A nanobody against prophage P1 protein 11

A tyrosine on a helix near the N terminus marks the site considered here on prophage P1 protein 11, a phage transcription regulator from Bacilli. Its ring offers a surface for packing, and its hydroxyl can both give and accept hydrogen bonds. All structures and outcomes below are computed predictions, not measurements.

Target: MNHSELIVNRMYEYMREQNITLNRLADLSGITASTLSNIVNRNSVPKADTLYKICIGLNISLTEFFNFPPYNEVKKD

Starting nanobody: EVQLVESGGGVVQPGGSLRLSCVASRITGRIPMMAWYRQTPGNQRDWLATILNNGNRYYADSVKGRFTVSRDNAKNTVYLQMNSLRPEDTALYYCRDESDDYWGQGTLVTVSS

Predicted complex (target, then binder):
């Protein structure tokens, strides 16, 4: 899985747990629906400030959002 | 606002296959996230699968390897291919636009001998 897929997958997991739509998450995050839709539709990696806003909308910390592999570890060959 | 119509439900024997369809209308642009759920009487709707506009797919563990979600953006249609069906798959199957809170009316799948 590439990084955009990992991020979208994690975001969707929180959305499903909270039973919120993509448009509702955009409202809670203070970002446009098109910004959030583009992250999903174009498989784009969002900037850190956008991720922070999404985490506010999900009511979690950025640390909690990324507390899964590979982001919570340092892999060596 | 989006209208969703499911079809393809029916009666099949255990081990059989069905393909469900969900046609979306009254849309502007592409719907980013489409999902399939199912519901038995007296229970909450269970999430089964989600497909994104770009083709990324997500599955519940209970159906992984047996069900496949796909979409045809030219027809605004999402499909659920259900294989190796079991009696416990008997339910009312819904599609949902996870961009907004819109649901279809459902299509009934009955798996029995």
């Amino acid at each position: 899985m590439n990084h955009s897929e990992l991020i979208v997958n994690r975001m969707y997991e929180y959305m499903r747990e909270q039973n919120i739509t993509l448009n509702r998450l955009a409202d809670l995050s203070g970002i446009t629906a098109s910004t959030l839709s583009n992250i999903v539709n174009r498989n784009s990696v969002p900037k850190a400030d956008t991720l922070y806003k999404i985490c506010i909308g999900l009511n979690i910390s950025l640390t909690e959002f990324f507390n899964f592999p590979p982001y919570n570890e340092v892999k060596k060959d | 606002e989006v209208q969703l119509v499911e079809s393809g439900g029916g009666v099949v024997q255990p081990g059989g296959s069905l393909r469900l369809s969900c046609v979306a209308s009254r849309i502007t642009g592409r719907i980013p996230m489409m999902a399939w759920y199912r519901q038995t009487p007296g229970n909450q709707r269970d999430w089964l699968a989600t497909i994104l506009n770009n083709g990324n797919r997500y599955y519940a563990d209970s159906v992984k390897g047996r069900f496949t979600v796909s979409r045809d953006n030219a027809k605004n249609t999402v499909y659920l291919q259900m294989n190796s069906l079991r009696p416990e798959d008997t339910a009312l199957y819904y599609c949902r636009d996870e961009s907004d809170d819109y649901w279809g009316q459902g299509t009934l799948v009955t798996v029995s001998s």

Numbering is sequential along each chain, not by an antibody scheme. At the start, the target's tyrosine, Tyr12, hydrogen-bonds to binder Thr50 and Glu98 and packs against binder Met33. The binder's CDR3 loop forms backbone hydrogen bonds with target Leu22 and Asn23. Each trial mutates the incumbent, the best nanobody so far, and is compared with it.

The first trial combines Pro32Trp, Asn54Tyr, Tyr58Thr and Glu98Leu, and is predicted to bind worse. The variant has no reliable pose, so no single mutation can be blamed. Leucine cannot reproduce Glu98's side-chain hydrogen bond to target Tyr12, and tryptophan may be too bulky where Pro32 rests on target Leu22, Val40 and Asn41. The starting design stays.

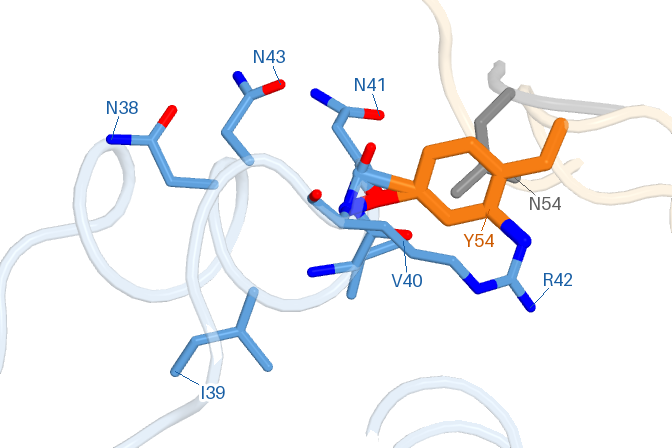
Asn54Tyr near target residues Asn38 to Asn43, with the old side chain gray, the new one orange and the target's residues blue. Only one of the repeated predictions is pictured each time, with dashes for its possible hydrogen bonds; only those that persist from model to model count as bonds in the text.

With Asn56Asp, in CDR2, predicted affinity falls sharply. The asparagine makes no lasting contact, yet the aspartate variant finds no dependable pose. Repulsion from the target's nearby Glu5 is a plausible cause. The mutation is dropped.

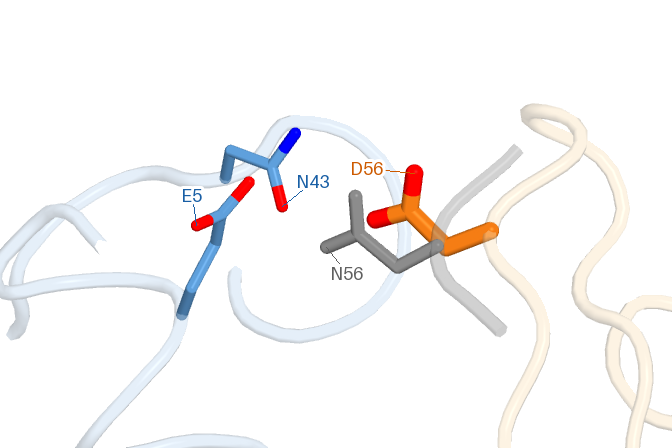
Asn56Asp with target Glu5 and Asn43.

Tyr58Leu, also in CDR2, is predicted to strengthen binding. The tyrosine only grazes target Asn9, whereas leucine packs against both Asn9 and Tyr12. A smaller aliphatic side chain appears to fit this helix face better than a rigid ring. This variant becomes the incumbent.

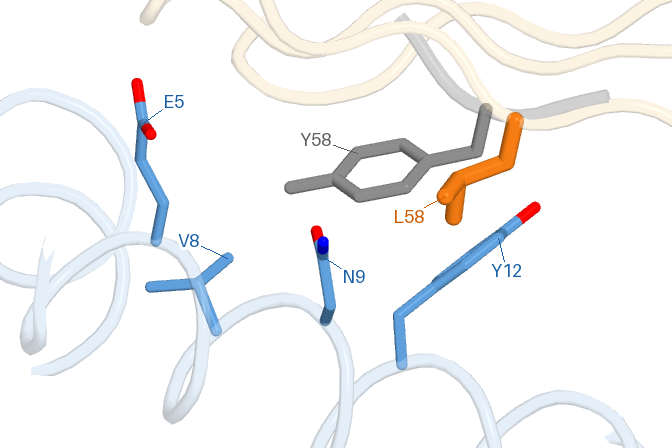
Tyr58Leu with target Glu5, Val8, Asn9 and Tyr12.

Ser99Val, in CDR3, leaves predicted affinity about level. Valine keeps the backbone pairing with target Asn23 and packs on target Leu22, but binder Pro32 loses its own contact with that leucine. Binder Arg96 gains a hydrogen bond to target Asn19. The changes may offset one another, and serine stays.

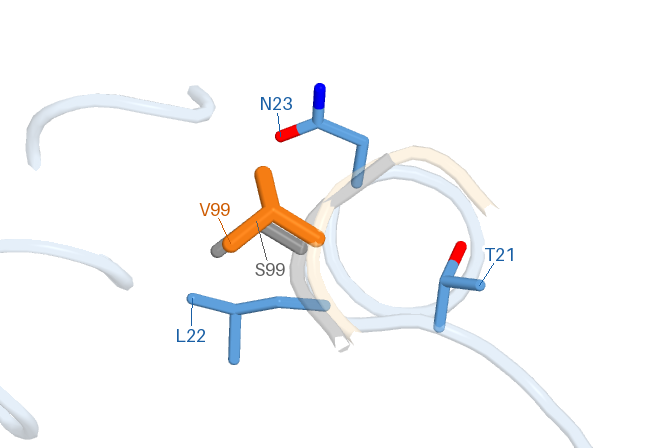
Ser99Val with target Thr21, Leu22 and Asn23.

The Asn54Asp variant is predicted to bind far more weakly. Asn54 lightly touches target Val40 and Asn43, and with aspartate no credible pose emerges. As at position 56, a negative charge may be unwelcome near target Glu5. The incumbent stands.

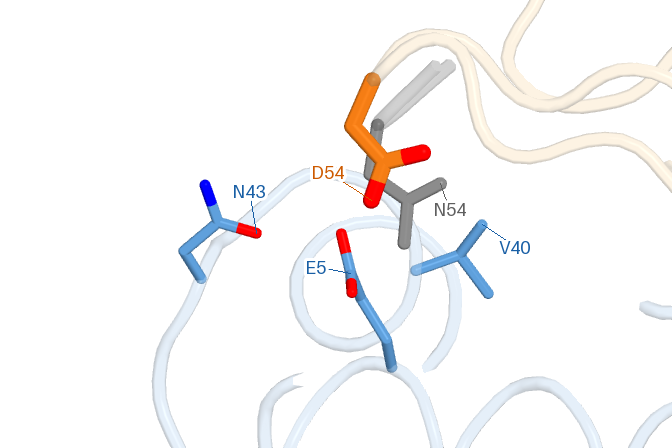
Asn54Asp, laid onto the earlier design's pose, with target Glu5, Val40 and Asn43.

On making Pro32Ile in CDR1, the modelled interaction gets stronger. Proline packs on target Leu22 and Val40, while isoleucine only brushes Leu22, Ser37 and Asn41, so the contacts do not explain the gain. Releasing proline's constraint on the loop may help. Ile32 is carried forward.

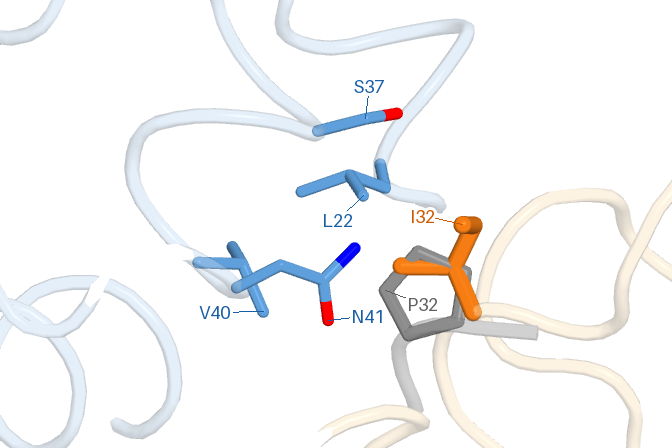
Pro32Ile with target Leu22, Ser37, Val40 and Asn41.

Asn54Ser makes little difference to predicted binding. In this incumbent, Asn54 hydrogen-bonds to the backbone of target Val40 and Asn41, and serine has no steady contact. Binder Trp47 also loses a hydrogen bond to target Tyr12, while Ile32 settles onto target Leu22. The lost bonds seem dispensable, but the mutation is not adopted.

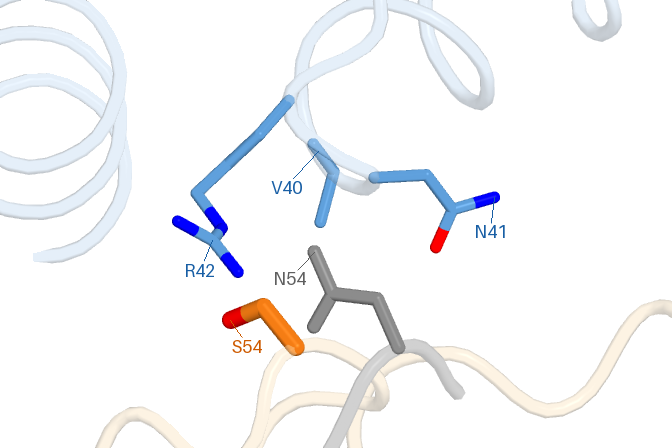
Asn54Ser with target Val40, Asn41 and Arg42.

Glu98Asp, in CDR3, is predicted to weaken binding greatly. Aspartate retains the hydrogen bond and packing with target Tyr12 and the backbone bond with target Leu22. Binder Trp47 loses its bond to Tyr12, but that also happens with Asn54Ser at no evident cost. The contacts leave the drop unexplained, though a shorter side chain might reach Tyr12 only under strain. Glutamate stays.

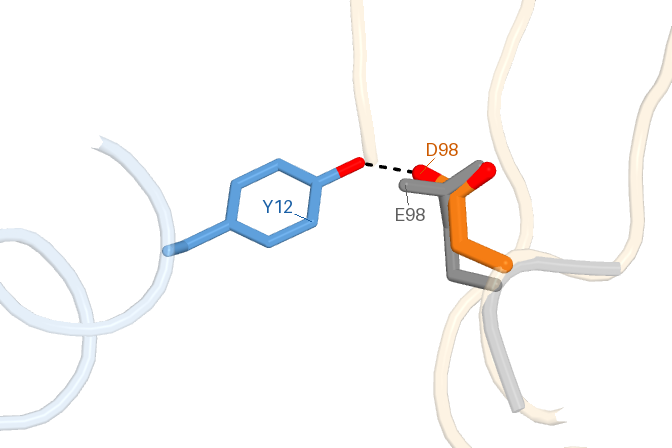
Glu98Asp with target Tyr12.

Ser99Val is tried again, now alongside Ile32, and predicted affinity is essentially unchanged. Valine again packs on target Leu22 and preserves the backbone bond with Asn23. Elsewhere, contacts appear with target Asn9, Met15 and Asn41, and binder Trp47's bond to Tyr12 lapses. Position 99 seems to work chiefly through its main chain. The incumbent is retained.

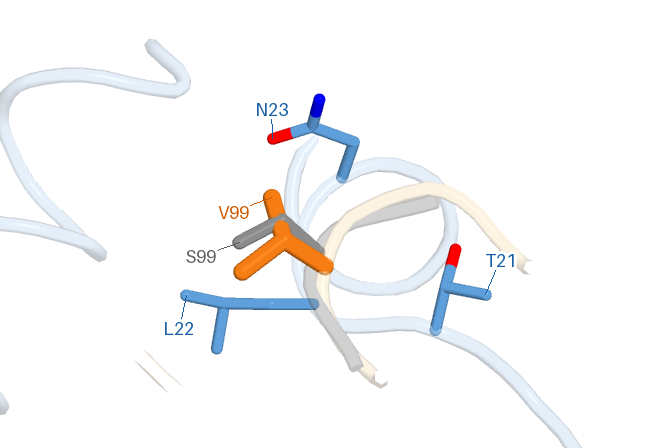
Ser99Val in the Ile32 background, with target Thr21, Leu22 and Asn23.

Predicted affinity rises with Leu58Met. In this incumbent leucine packs only on target Tyr12, whereas methionine spans Asn9 and Tyr12, and binder Ile32 gains packing on target Val40 and Asn41. The longer, unbranched chain probably follows the helix surface more closely. Met58 is kept.

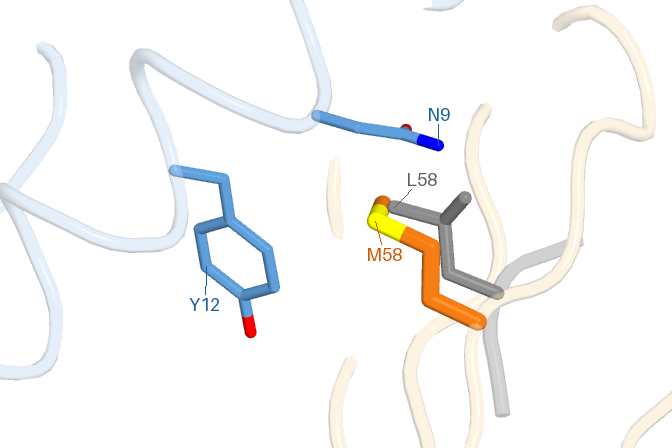
Leu58Met with target Asn9 and Tyr12.

The Asn56Met variant is predicted to bind more tightly. Asparagine makes glancing contact with target Glu5 and Asn9, and methionine packs against Glu5. An uncharged, flexible chain can lie along the glutamate's methylene groups without repelling its carboxylate, which would fit the earlier result with aspartate. This is the new incumbent.

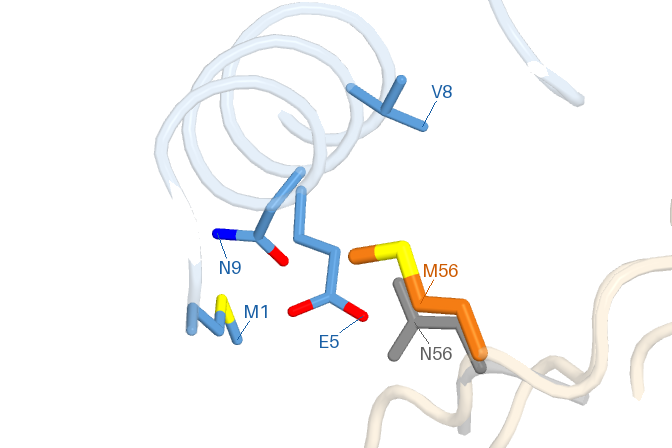
Asn56Met with target Met1, Glu5, Val8 and Asn9.

Together, Asn53Ala, Asn54Ser, Ser99Val and Asp101His are predicted to bind better. Ala53 packs on target Asn41, which Asn53 hardly reaches. Ser54 also packs there, giving up a bond to the target's Val40 backbone, and Val99 keeps the pairing with target Asn23. Where Asp101 skims target Thr21, histidine lies across Asn19, Ile20 and Thr21, and binder Arg96 gains a hydrogen bond to Asn19. Asn54Ser and Ser99Val made little difference alone in earlier designs, which hints at the other two, but none is isolated here. All four are carried forward.

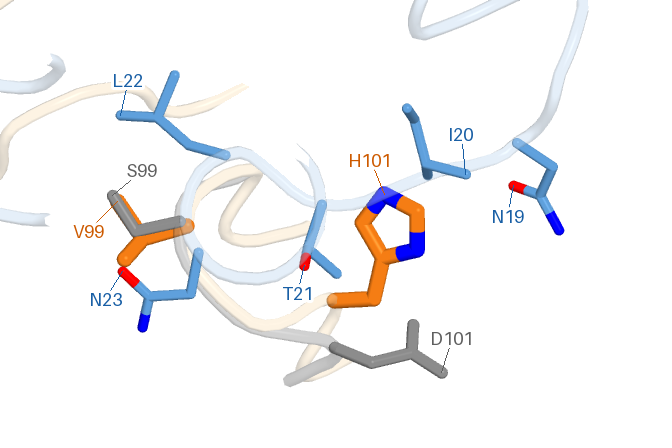
Ser99Val and Asp101His with target residues Asn19 to Asn23.

With Val99Pro, the modelled interaction gets much weaker. The backbone bond to target Asn23 gives way to one with Leu22, binder Glu98 loses its own backbone bond to Leu22, and Trp47 loses its bond to target Tyr12. Proline has no amide hydrogen and restricts the main chain, so it probably disrupts a pairing that serine and valine both support. Valine remains.

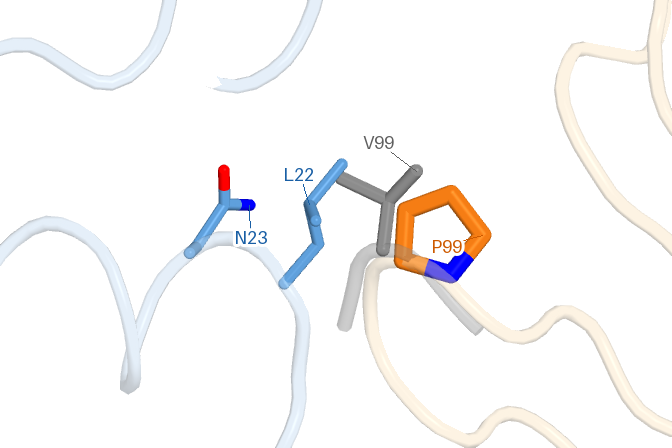
Val99Pro with target Leu22 and Asn23.

The next trial joins Ile32Val, Leu52Ile, Ser54Val and Met56Thr, and predicted affinity falls. Val32 packs on target Val40, while residue 52 moves from Val40 to target Val8 and Tyr12. Val54 leaves target Asn41 for Glu5, Val8 and the Val40 backbone. Thr56 hydrogen-bonds to target Asn9 and reaches Met1, but loses methionine's contact with Val8. Binder Trp47 loses both its bond and its packing with Tyr12. The shifts suggest that CDR2 is reseated less favorably, though the cause cannot be assigned to one mutation. None is kept.

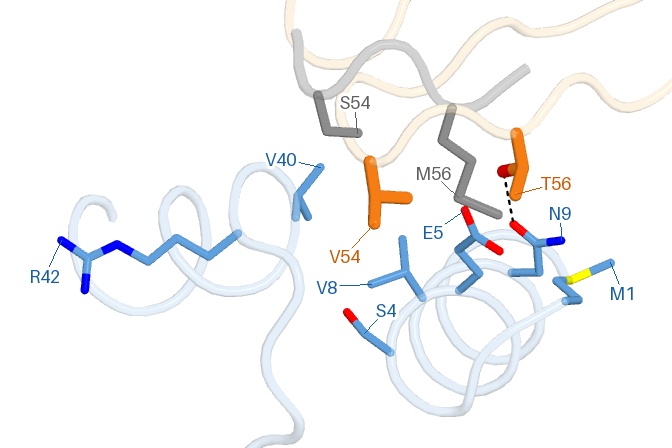
Met56Thr and Ser54Val with target Met1, Ser4, Glu5, Val8, Asn9, Val40 and Arg42.

Ala53Gln is predicted to bind about as well as the incumbent. Both residues pack on target Asn41, and the glutamine variant adds a hydrogen bond involving the backbone. Such a bond may merely replace one to water. Alanine stays.

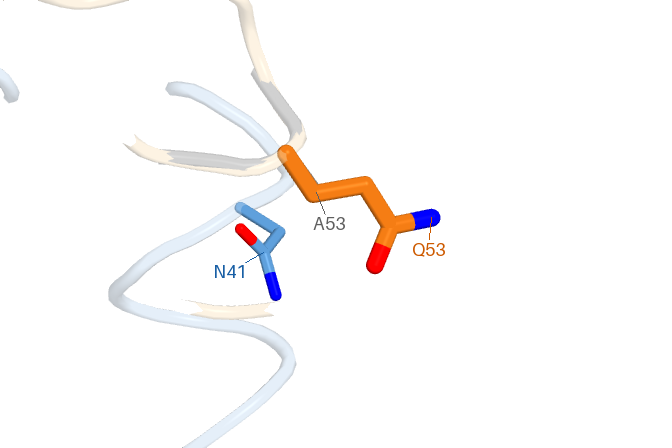
Ala53Gln with target Asn41.

Arg96Ser, in CDR3, is predicted to weaken binding. Arginine hydrogen-bonds to target Asn19, whereas serine holds no stable contact, and new packing of binder Asp100 on target Asn23 does not compensate. Arginine's reach probably matters, although it may also support the loop itself. The mutation is discarded.

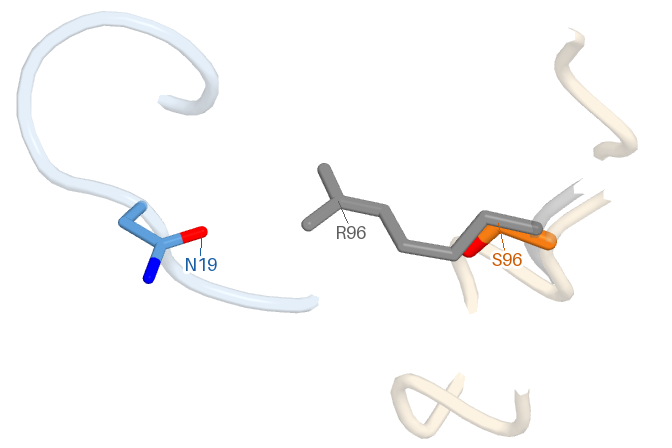
Arg96Ser with target Asn19.

The best design overall carries Pro32Ile, Asn53Ala, Asn54Ser, Asn56Met, Tyr58Met, Ser99Val and Asp101His. It is predicted to bind far better than the starting nanobody, and its interface is modelled with confidence.

Final nanobody: EVQLVESGGGVVQPGGSLRLSCVASRITGRIIMMAWYRQTPGNQRDWLATILASGMRMYADSVKGRFTVSRDNAKNTVYLQMNSLRPEDTALYYCRDEVDHYWGQGTLVTVSS

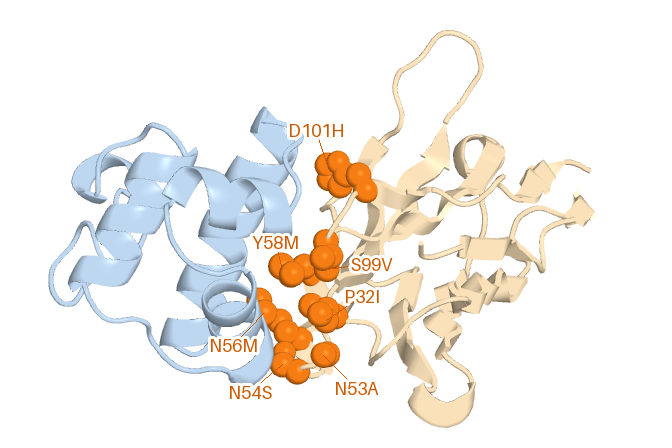
The final complex, with the target pale blue, the binder pale orange and side chains that differ from the start as orange spheres.

For this target, the predictions favor a binder that surrounds Tyr12, with hydrogen bonds from binder Trp47, Thr50 and Glu98 and packing from Met33 and Met58. Position 98 does best with the full length of glutamate. The target's helix face at Glu5, Val8 and Asn9 favors flexible, uncharged side chains, here methionines at binder positions 56 and 58. Binder Leu52 covers target Val40, small residues suffice at 53 and 54 beside target Asn41, and isoleucine is preferred to proline at 32.

In CDR3, the predictions favor intact backbone pairing with target Leu22 and Asn23, with serine or valine at 99, and a long arginine at 96 reaching target Asn19. Binder Asp100 bonds to Asn23 and His101 covers the adjoining target loop, though neither is tested alone. The changes to avoid are aspartate at 54, 56 or 98, proline at 99, and shortening Arg96 to serine.